Designing a nanobody against a BON domain-containing protein from Alienimonas

Target, the Alienimonas BON domain-containing protein (possibly a single domain of it): MIANRYSLDGETSRPRQDAVRSAVNRLVRDRTGALLSDLRVDVAPEPTDEREFSVVLTGRCGTFYCKQLAGVAAMAAAPGGVVRNRIAVG

Starting nanobody, numbered sequentially along its chain: QVQLVETGGGLVQAGGSLRLSCAASGSLSNILFMGWFRQAPGKEREFVATILRSDGVTYYADSVKGRFTISRDNGKNMVYLQMHSLKPEDTAIYYCAAIRGLKISRPSNVDYWGQGTQVTVSS

This is the structural model for those sequences.
């Protein structure tokens, strides 16, 4: 597995990615409970701007309300992150 | 814009303790980490500690681990640095820092700086 070892400044963003992913995962689960299943959270730097990062949510829930709760929780846990909410409603 | 104001610096004997405070104001919605850097005379500004604003995970420079503790009060937009077992080598100007991105260890990673507060540790 190739890590963020390709950074030229010597510091990788992987430990902070993991910390943010963990914080998002915890808060989304706390806010949605059993309404959301198969939650995955992926955190990565934006390809075009190292100071930006994305948070991608996937999973399943039965209502748009649950999807919205998950999105809001992710935004709260990751200030400034670009949240891409791909939770399936159905 | 973000403004950061440090307080709590001063003169202390080696082995002593100090607590630094940083009050943050302005548009904080994009600030992921807050923390502290320091600059000793004749040296580059160096990383001391940061805290993830959302859930409080902390990171420390090796030179301060076990002696310094960073904490936060998000309700008041405050970040603290509790310093114990101070050494003359800790003498520096301490700067509060706010960071938008995922890298935290270099001054170039910092988006906003405070004006600094002097800490002097006498032997």
């Amino acid at each position: 597995m190739i890590a963020n070892r390709y950074s030229l400044d010597g510091e990788t963003s992987r430990p902070r990615q993991d910390a943010v992913r963990s914080a998002v995962n915890r808060l989304v689960r706390d806010r949605t409970g059993a309404l959301l299943s198969d939650l995955r959270v992926d955190v990565a730097p934006e390809p075009t701007d190292e100071r930006e990062f994305s948070v991608v949510l996937t999973g399943r829930c039965g209502t748009f309300y649950c999807k919205q709760l998950a999105g809001v929780a992710a935004m709260a846990a990751a200030p400034g992150g670009v949240v891409r909410n791909r939770i399936a409603v159905g | 814009q973000v403004q950061l104001v440090e307080t709590g610096g001063g003169l202390v004997q080696a082995g002593g303790s100090l607590r630094l405070s940083c009050a943050a104001s302005g548009s904080l919605s994009n600030i992921l980490f807050m923390g502290w850097f320091r600059q000793a005379p004749g040296k580059e500004r160096e990383f001391v500690a940061t805290i993830l604003r959302s859930d409080g995970v902390t990171y420390y420079a090796d030179s301060v681990k076990g002696r310094f503790t960073i904490s936060r009060d998000n309700g008041k937009n405050m970040v603290y640095l509790q310093m114990h077992s101070l050494k003359p080598e800790d003498t520096a100007i301490y700067y509060c820092a706010a960071i938008r991105g995922l890298k935290i260890s270099r001054p170039s990673n910092v988006d906003y700086w405070g004006q600094g507060t002097q800490v002097t540790v006498s032997s």

All structures and changes in binding here come from prediction, not measurement.

1. Q: What does R100P do in the nanobody's CDR3? A: The predicted effect is positive. R100 lies against the target's R51, placing like charges together. Proline only grazes target R51 and F53, while nanobody L102 gains contact with target Q17. Relief of charge repulsion is the likely benefit. This variant becomes the parent, the design that receives the next replacements.

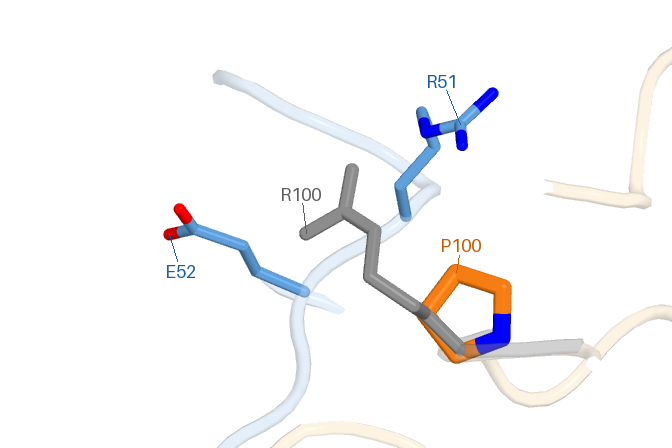
R100P near target R51 and E52, with the old side chain gray, the new one orange and target residues blue. In every panel, a dashed line is a polar contact in that particular model; only those that persist from model to model count as bonds in the text.

2. Q: How does S105R, also in CDR3, fare? A: Its predicted effect is strongly negative. S105 hydrogen-bonds to the target's E11, including its backbone. Arginine might seem a good partner for glutamate, but the variant cannot be placed reliably on the target. A short hydroxyl side chain may fit where a long one cannot. The parent stays.

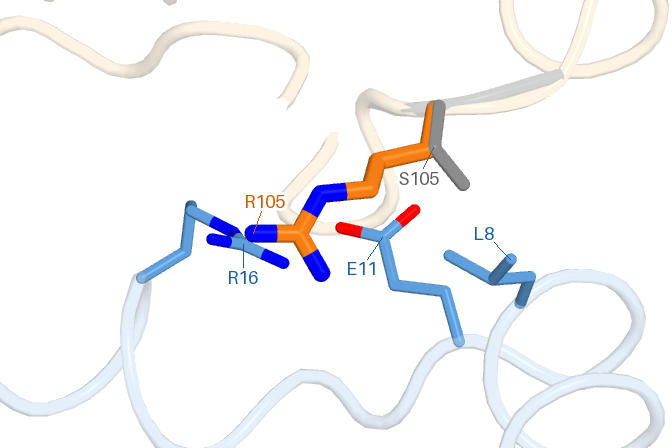
S105R overlaid on the parent's pose, with target L8, E11 and R16.

3. Q: What if L28F in CDR1, R53T and D55E in CDR2, and V110P in CDR3 come together? A: The predicted effect is sharply negative, and the set is dropped. In the parent, L28 and R53 brush target P79, V110 brushes target R51, and D55 rests on target A23. The variant has no dependable binding position, and no single replacement can be blamed.

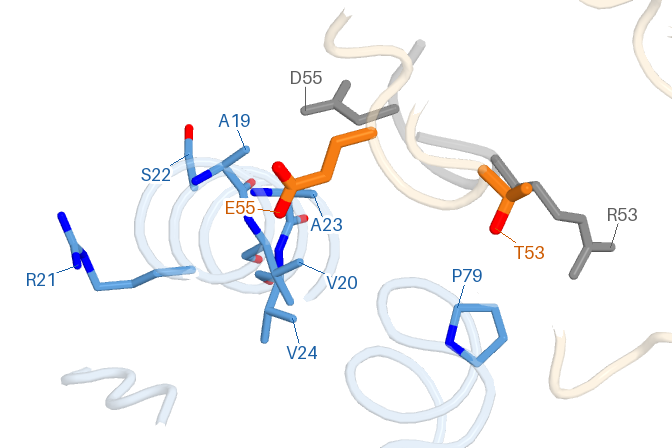
D55E and R53T overlaid on the parent's pose, with target A19 through V24 and P79.

4. Q: And S105Y in CDR3? A: This has a large negative predicted effect and is discarded. Tyrosine keeps a hydroxyl, but carries it on a bulky ring, far from where serine bonds to target E11. As with arginine, no trustworthy complex emerges, suggesting that size matters here.

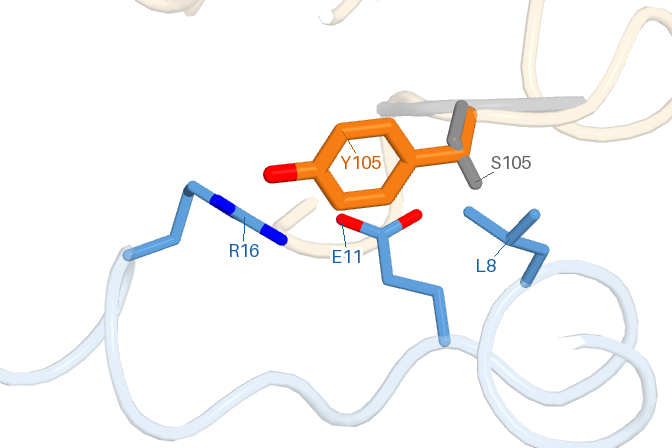
S105Y overlaid on the parent's pose, with target L8, E11 and R16.

5. Q: What follows from N30R in CDR1? A: The predicted effect is positive. N30 only skims the target's loop residues P79 and G80, whereas arginine settles against G80. Its longer side chain probably makes fuller contact with this loop. The variant is the new parent.

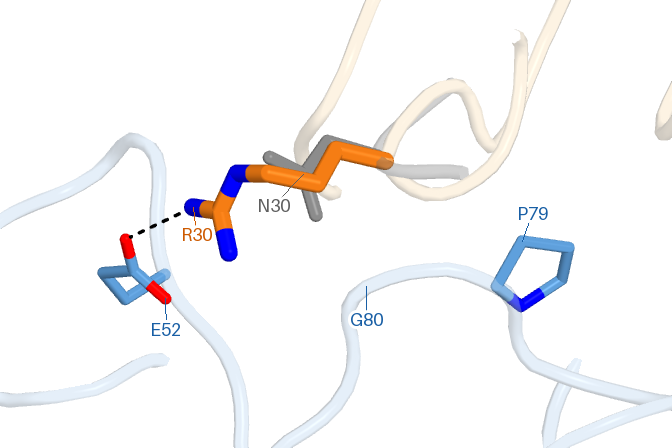
N30R with target E52, P79 and G80.

6. Q: What happens with K103G in CDR3? A: The predicted effect is heavily negative. K103 lies along target E11 and S13 and forms a salt bridge with target E50. Glycine retains only a faint touch on E50, and neighboring nanobody L102 loses target Q17. Both the missing side chain and a looser loop could contribute. K103 stays.

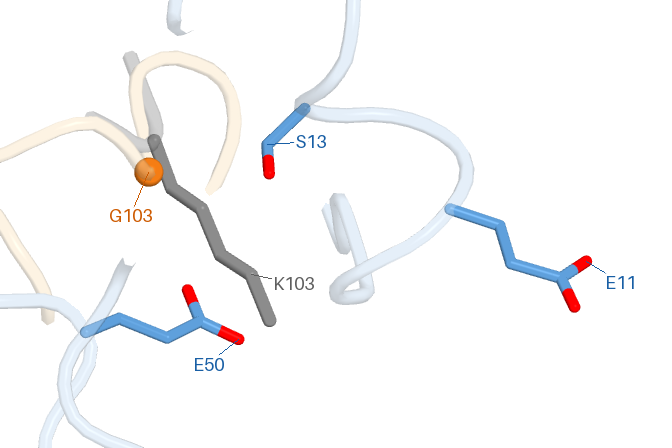
K103G with target E11, S13 and E50.

7. Q: How does I104E in CDR3 compare with the parent? A: It has a strongly negative predicted effect and is not kept. I104 leans on the target's R16. Glutamate could in principle pair with that arginine, yet the variant's placement becomes uncertain. Arginine also has a hydrocarbon stem, which may be better served by a nonpolar neighbor.

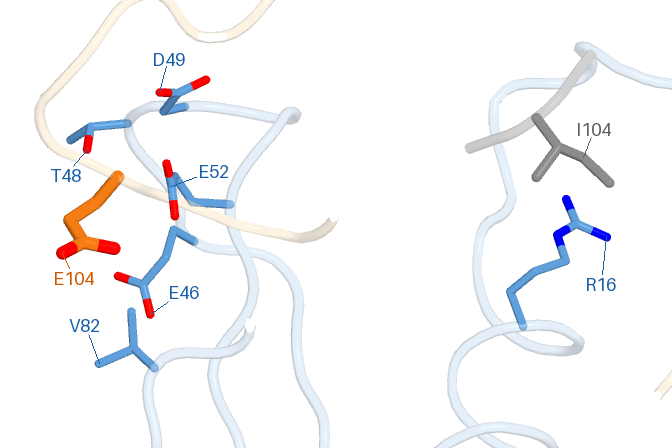
I104E overlaid on the parent's pose, with target residues including R16, D49 and E52.

8. Q: What comes of combining S29A in CDR1 with S54T, D55S and Y59F in CDR2? A: Together they have a positive predicted effect. A29 preserves the backbone-to-backbone hydrogen bond with target G80. T54 keeps serine's contact and hydrogen bond with target A77 and also reaches P79. S55 sits more lightly on target A23 than aspartate does, and F59 adds target P15 to tyrosine's contact with R16. The extra nonpolar contact may explain the gain, though no replacement is tested alone. All four enter the parent.

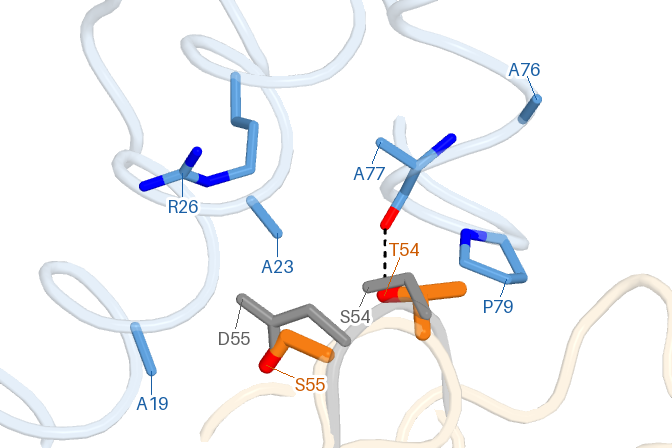
S54T and D55S with target A19, A23, R26, A76, A77 and P79.

9. Q: What does K103G do in this parent's CDR3? A: The predicted effect is very negative, so lysine remains. K103 now only grazes target S13 and E50, yet with glycine the nanobody finds no convincing position. Such light contacts do not explain the loss; glycine's flexibility may unsettle the loop.

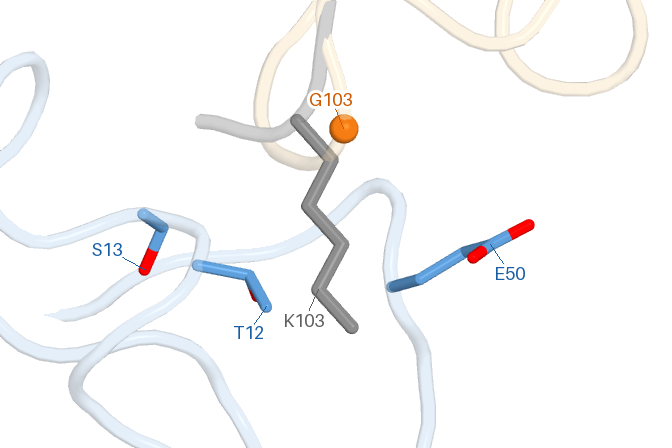
K103G overlaid on the parent's pose, with target T12, S13 and E50.

10. Q: What about R30Y and L32R in CDR1 with V57F and F59R in CDR2? A: A large negative effect is predicted, and none is kept. In this parent, R30 forms a salt bridge with target E52, and L32 nestles against target V20, F53 and A78. V57 meets target A19, and F59 covers target P15 and R16. The variant yields no reliable complex. Losing the bridge, adding bulk at 57, or putting charge on a nonpolar patch or beside R16 could each be responsible.

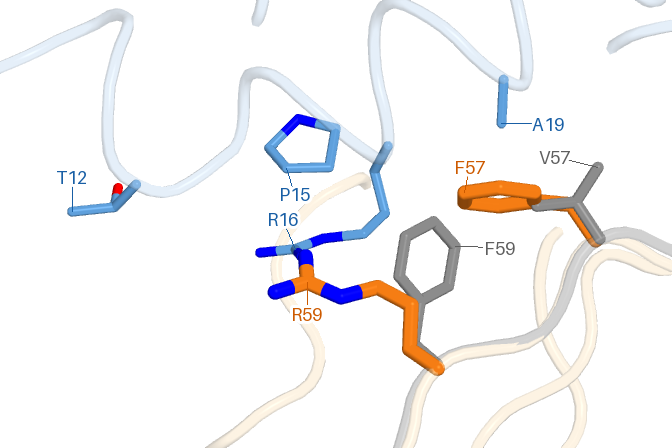
V57F and F59R overlaid on the parent's pose, with target T12, P15, R16 and A19.

11. Q: How does I104E fare in the present parent? A: Again the predicted effect is strongly negative. This CDR3 isoleucine still rests on target R16, and glutamate leaves the binding position unresolved. The same result in two backgrounds supports a nonpolar side chain here, and I104 stays.

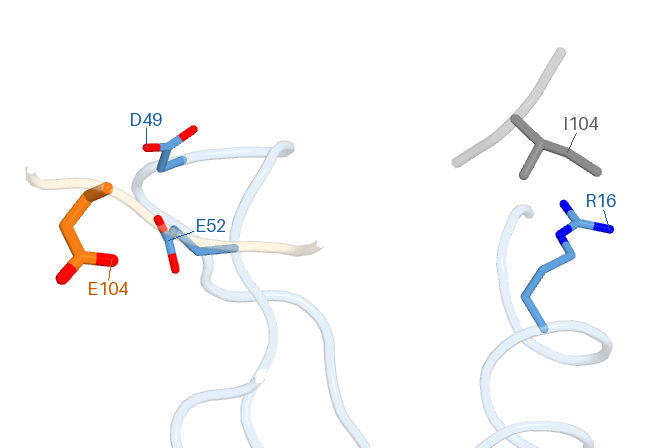
I104E overlaid on the parent's pose, with target R16, D49 and E52.

12. Q: What is the result of T54Y in CDR2? A: The predicted effect is negative. Tyrosine still touches target A77 and reaches A23 and L27 on a target helix, but gives up P79 and the hydrogen bond to A77's backbone. The new contacts apparently do not repay those losses, and the parent is unchanged.

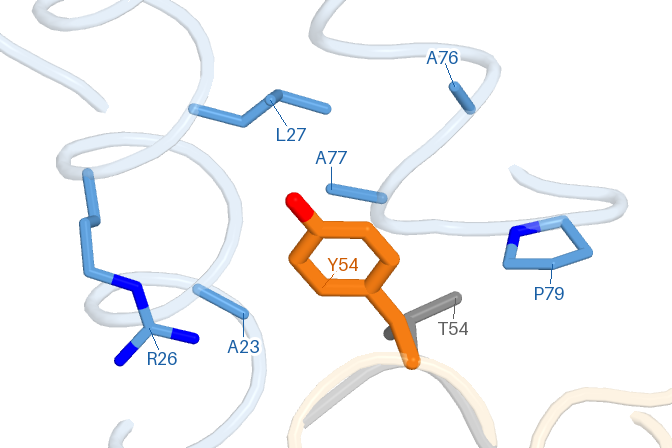
T54Y with target A23, R26, L27, A76, A77 and P79.

13. Q: What does L102I do in CDR3? A: Its predicted effect is markedly negative. L102 fits among target R16, Q17, V43, A44, P45 and F53. Isoleucine keeps the backbone hydrogen bond to R16 and gains target S13, but loses its close fit against R16, V43 and A44 as the nanobody shifts. The two side chains are the same size, so branching nearer the backbone probably suits this pocket poorly. Leucine stays.

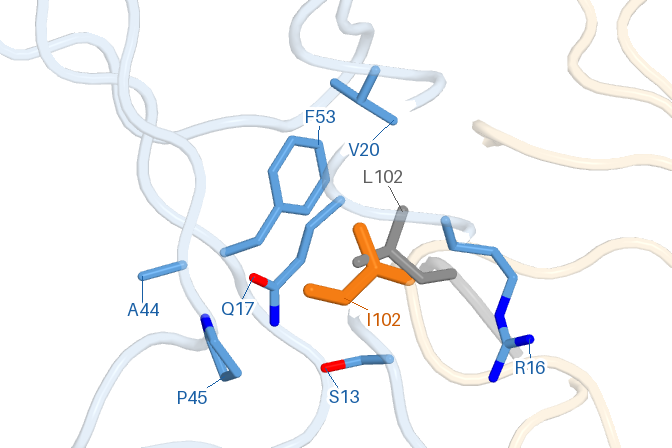
L102I with target S13, R16, Q17, V20, A44, P45 and F53.

14. Q: And L52F and F59Y in CDR2, together with P100N and L102I in CDR3? A: The predicted effect is far into the negative, and the set is rejected. The parent's L52 contacts target A19 and V20, F59 meets target P15 and R16, P100 lies on target R51, and L102 fills its pocket. The variant has no credible placement. L102I is costly alone and may be enough, leaving the other replacements hard to judge.

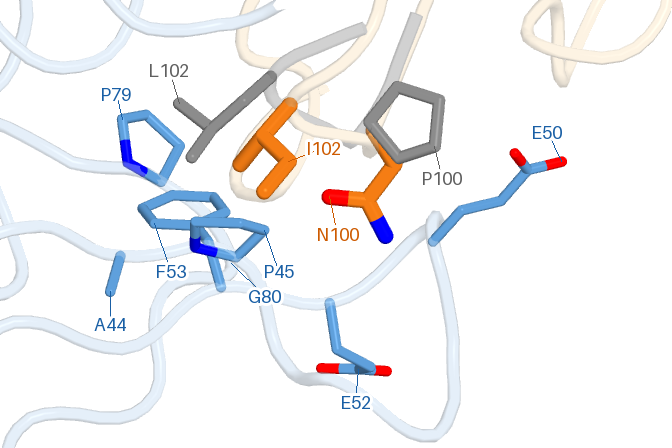
L102I and P100N overlaid on the parent's pose, with target residues including A44, P45, E50 and F53.

15. Q: How does T54L in CDR2 turn out? A: It brings a large negative predicted effect, so threonine remains. Leucine keeps contact with target A77 and P79 but has no hydroxyl for A77's backbone. Serine and threonine both make that hydrogen bond, while tyrosine and leucine both lose it, which suggests that it matters. The contacts do not show clearly why leucine fares worse than tyrosine.

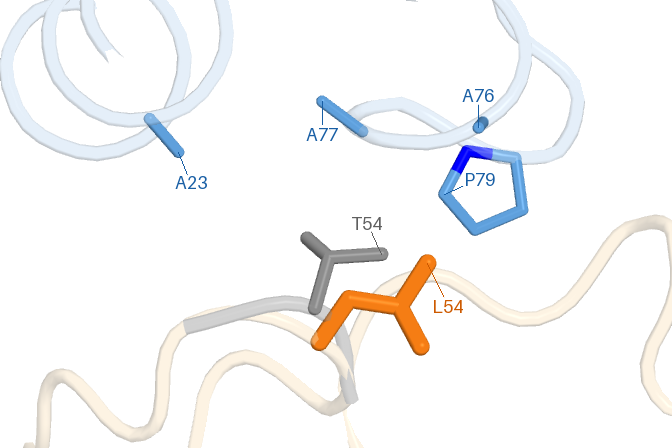
T54L with target A23, A76, A77 and P79.

16. Q: What happens with F59Q in CDR2 plus I104E, V110E and D111Q in CDR3? A: The predicted effect is severely negative, and the parent stands. F59 and I104 both contact target R16, V110 brushes target R51, and D111 forms a salt bridge with R51. The variant cannot be positioned with any certainty. I104E is already damaging alone, so the cost of the others is unknown.

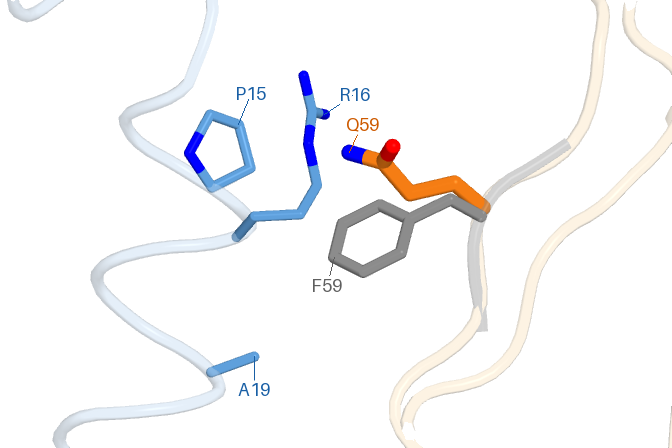
F59Q overlaid on the parent's pose, with target P15, R16 and A19.

The best design is variant 8, carrying S29A, N30R, S54T, D55S, Y59F and R100P. Its predicted binding is far better than the starting nanobody's, and its interface is modelled with confidence.

Final nanobody: QVQLVETGGGLVQAGGSLRLSCAASGSLARILFMGWFRQAPGKEREFVATILRTSGVTFYADSVKGRFTISRDNGKNMVYLQMHSLKPEDTAIYYCAAIPGLKISRPSNVDYWGQGTQVTVSS

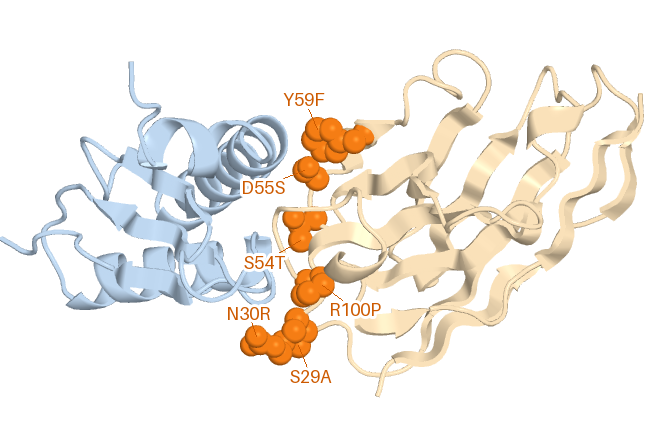
The final complex, with the target pale blue, the nanobody pale orange and side chains that differ from the start as orange spheres.

What does this target want from a binder? The predictions favor a closely fitted nonpolar center: leucine at nanobody position 102 in the pocket bounded by target R16, Q17, V43 to P45 and F53, and isoleucine at 104 against R16. Nanobody L32, F33, L52, V57 and F59 extend this surface over target P15, R16, A19, V20 and A78, though none is tested alone.

Around that center, the predictions favor a small hydroxyl side chain at 54 for the backbone of target A77, arginine at 30 near target E52 and G80, and uncharged proline at 100 beside target R51. The best design also pairs D111 with R51, and bonds to the target's backbone through A29 and S108. Lysine at 103 and serine at 105 are worth keeping despite their limited contact in the final model. The predictions disfavor arginine at 100, isoleucine at 102, glycine at 103, glutamate at 104, and bulky side chains at 54 or 105.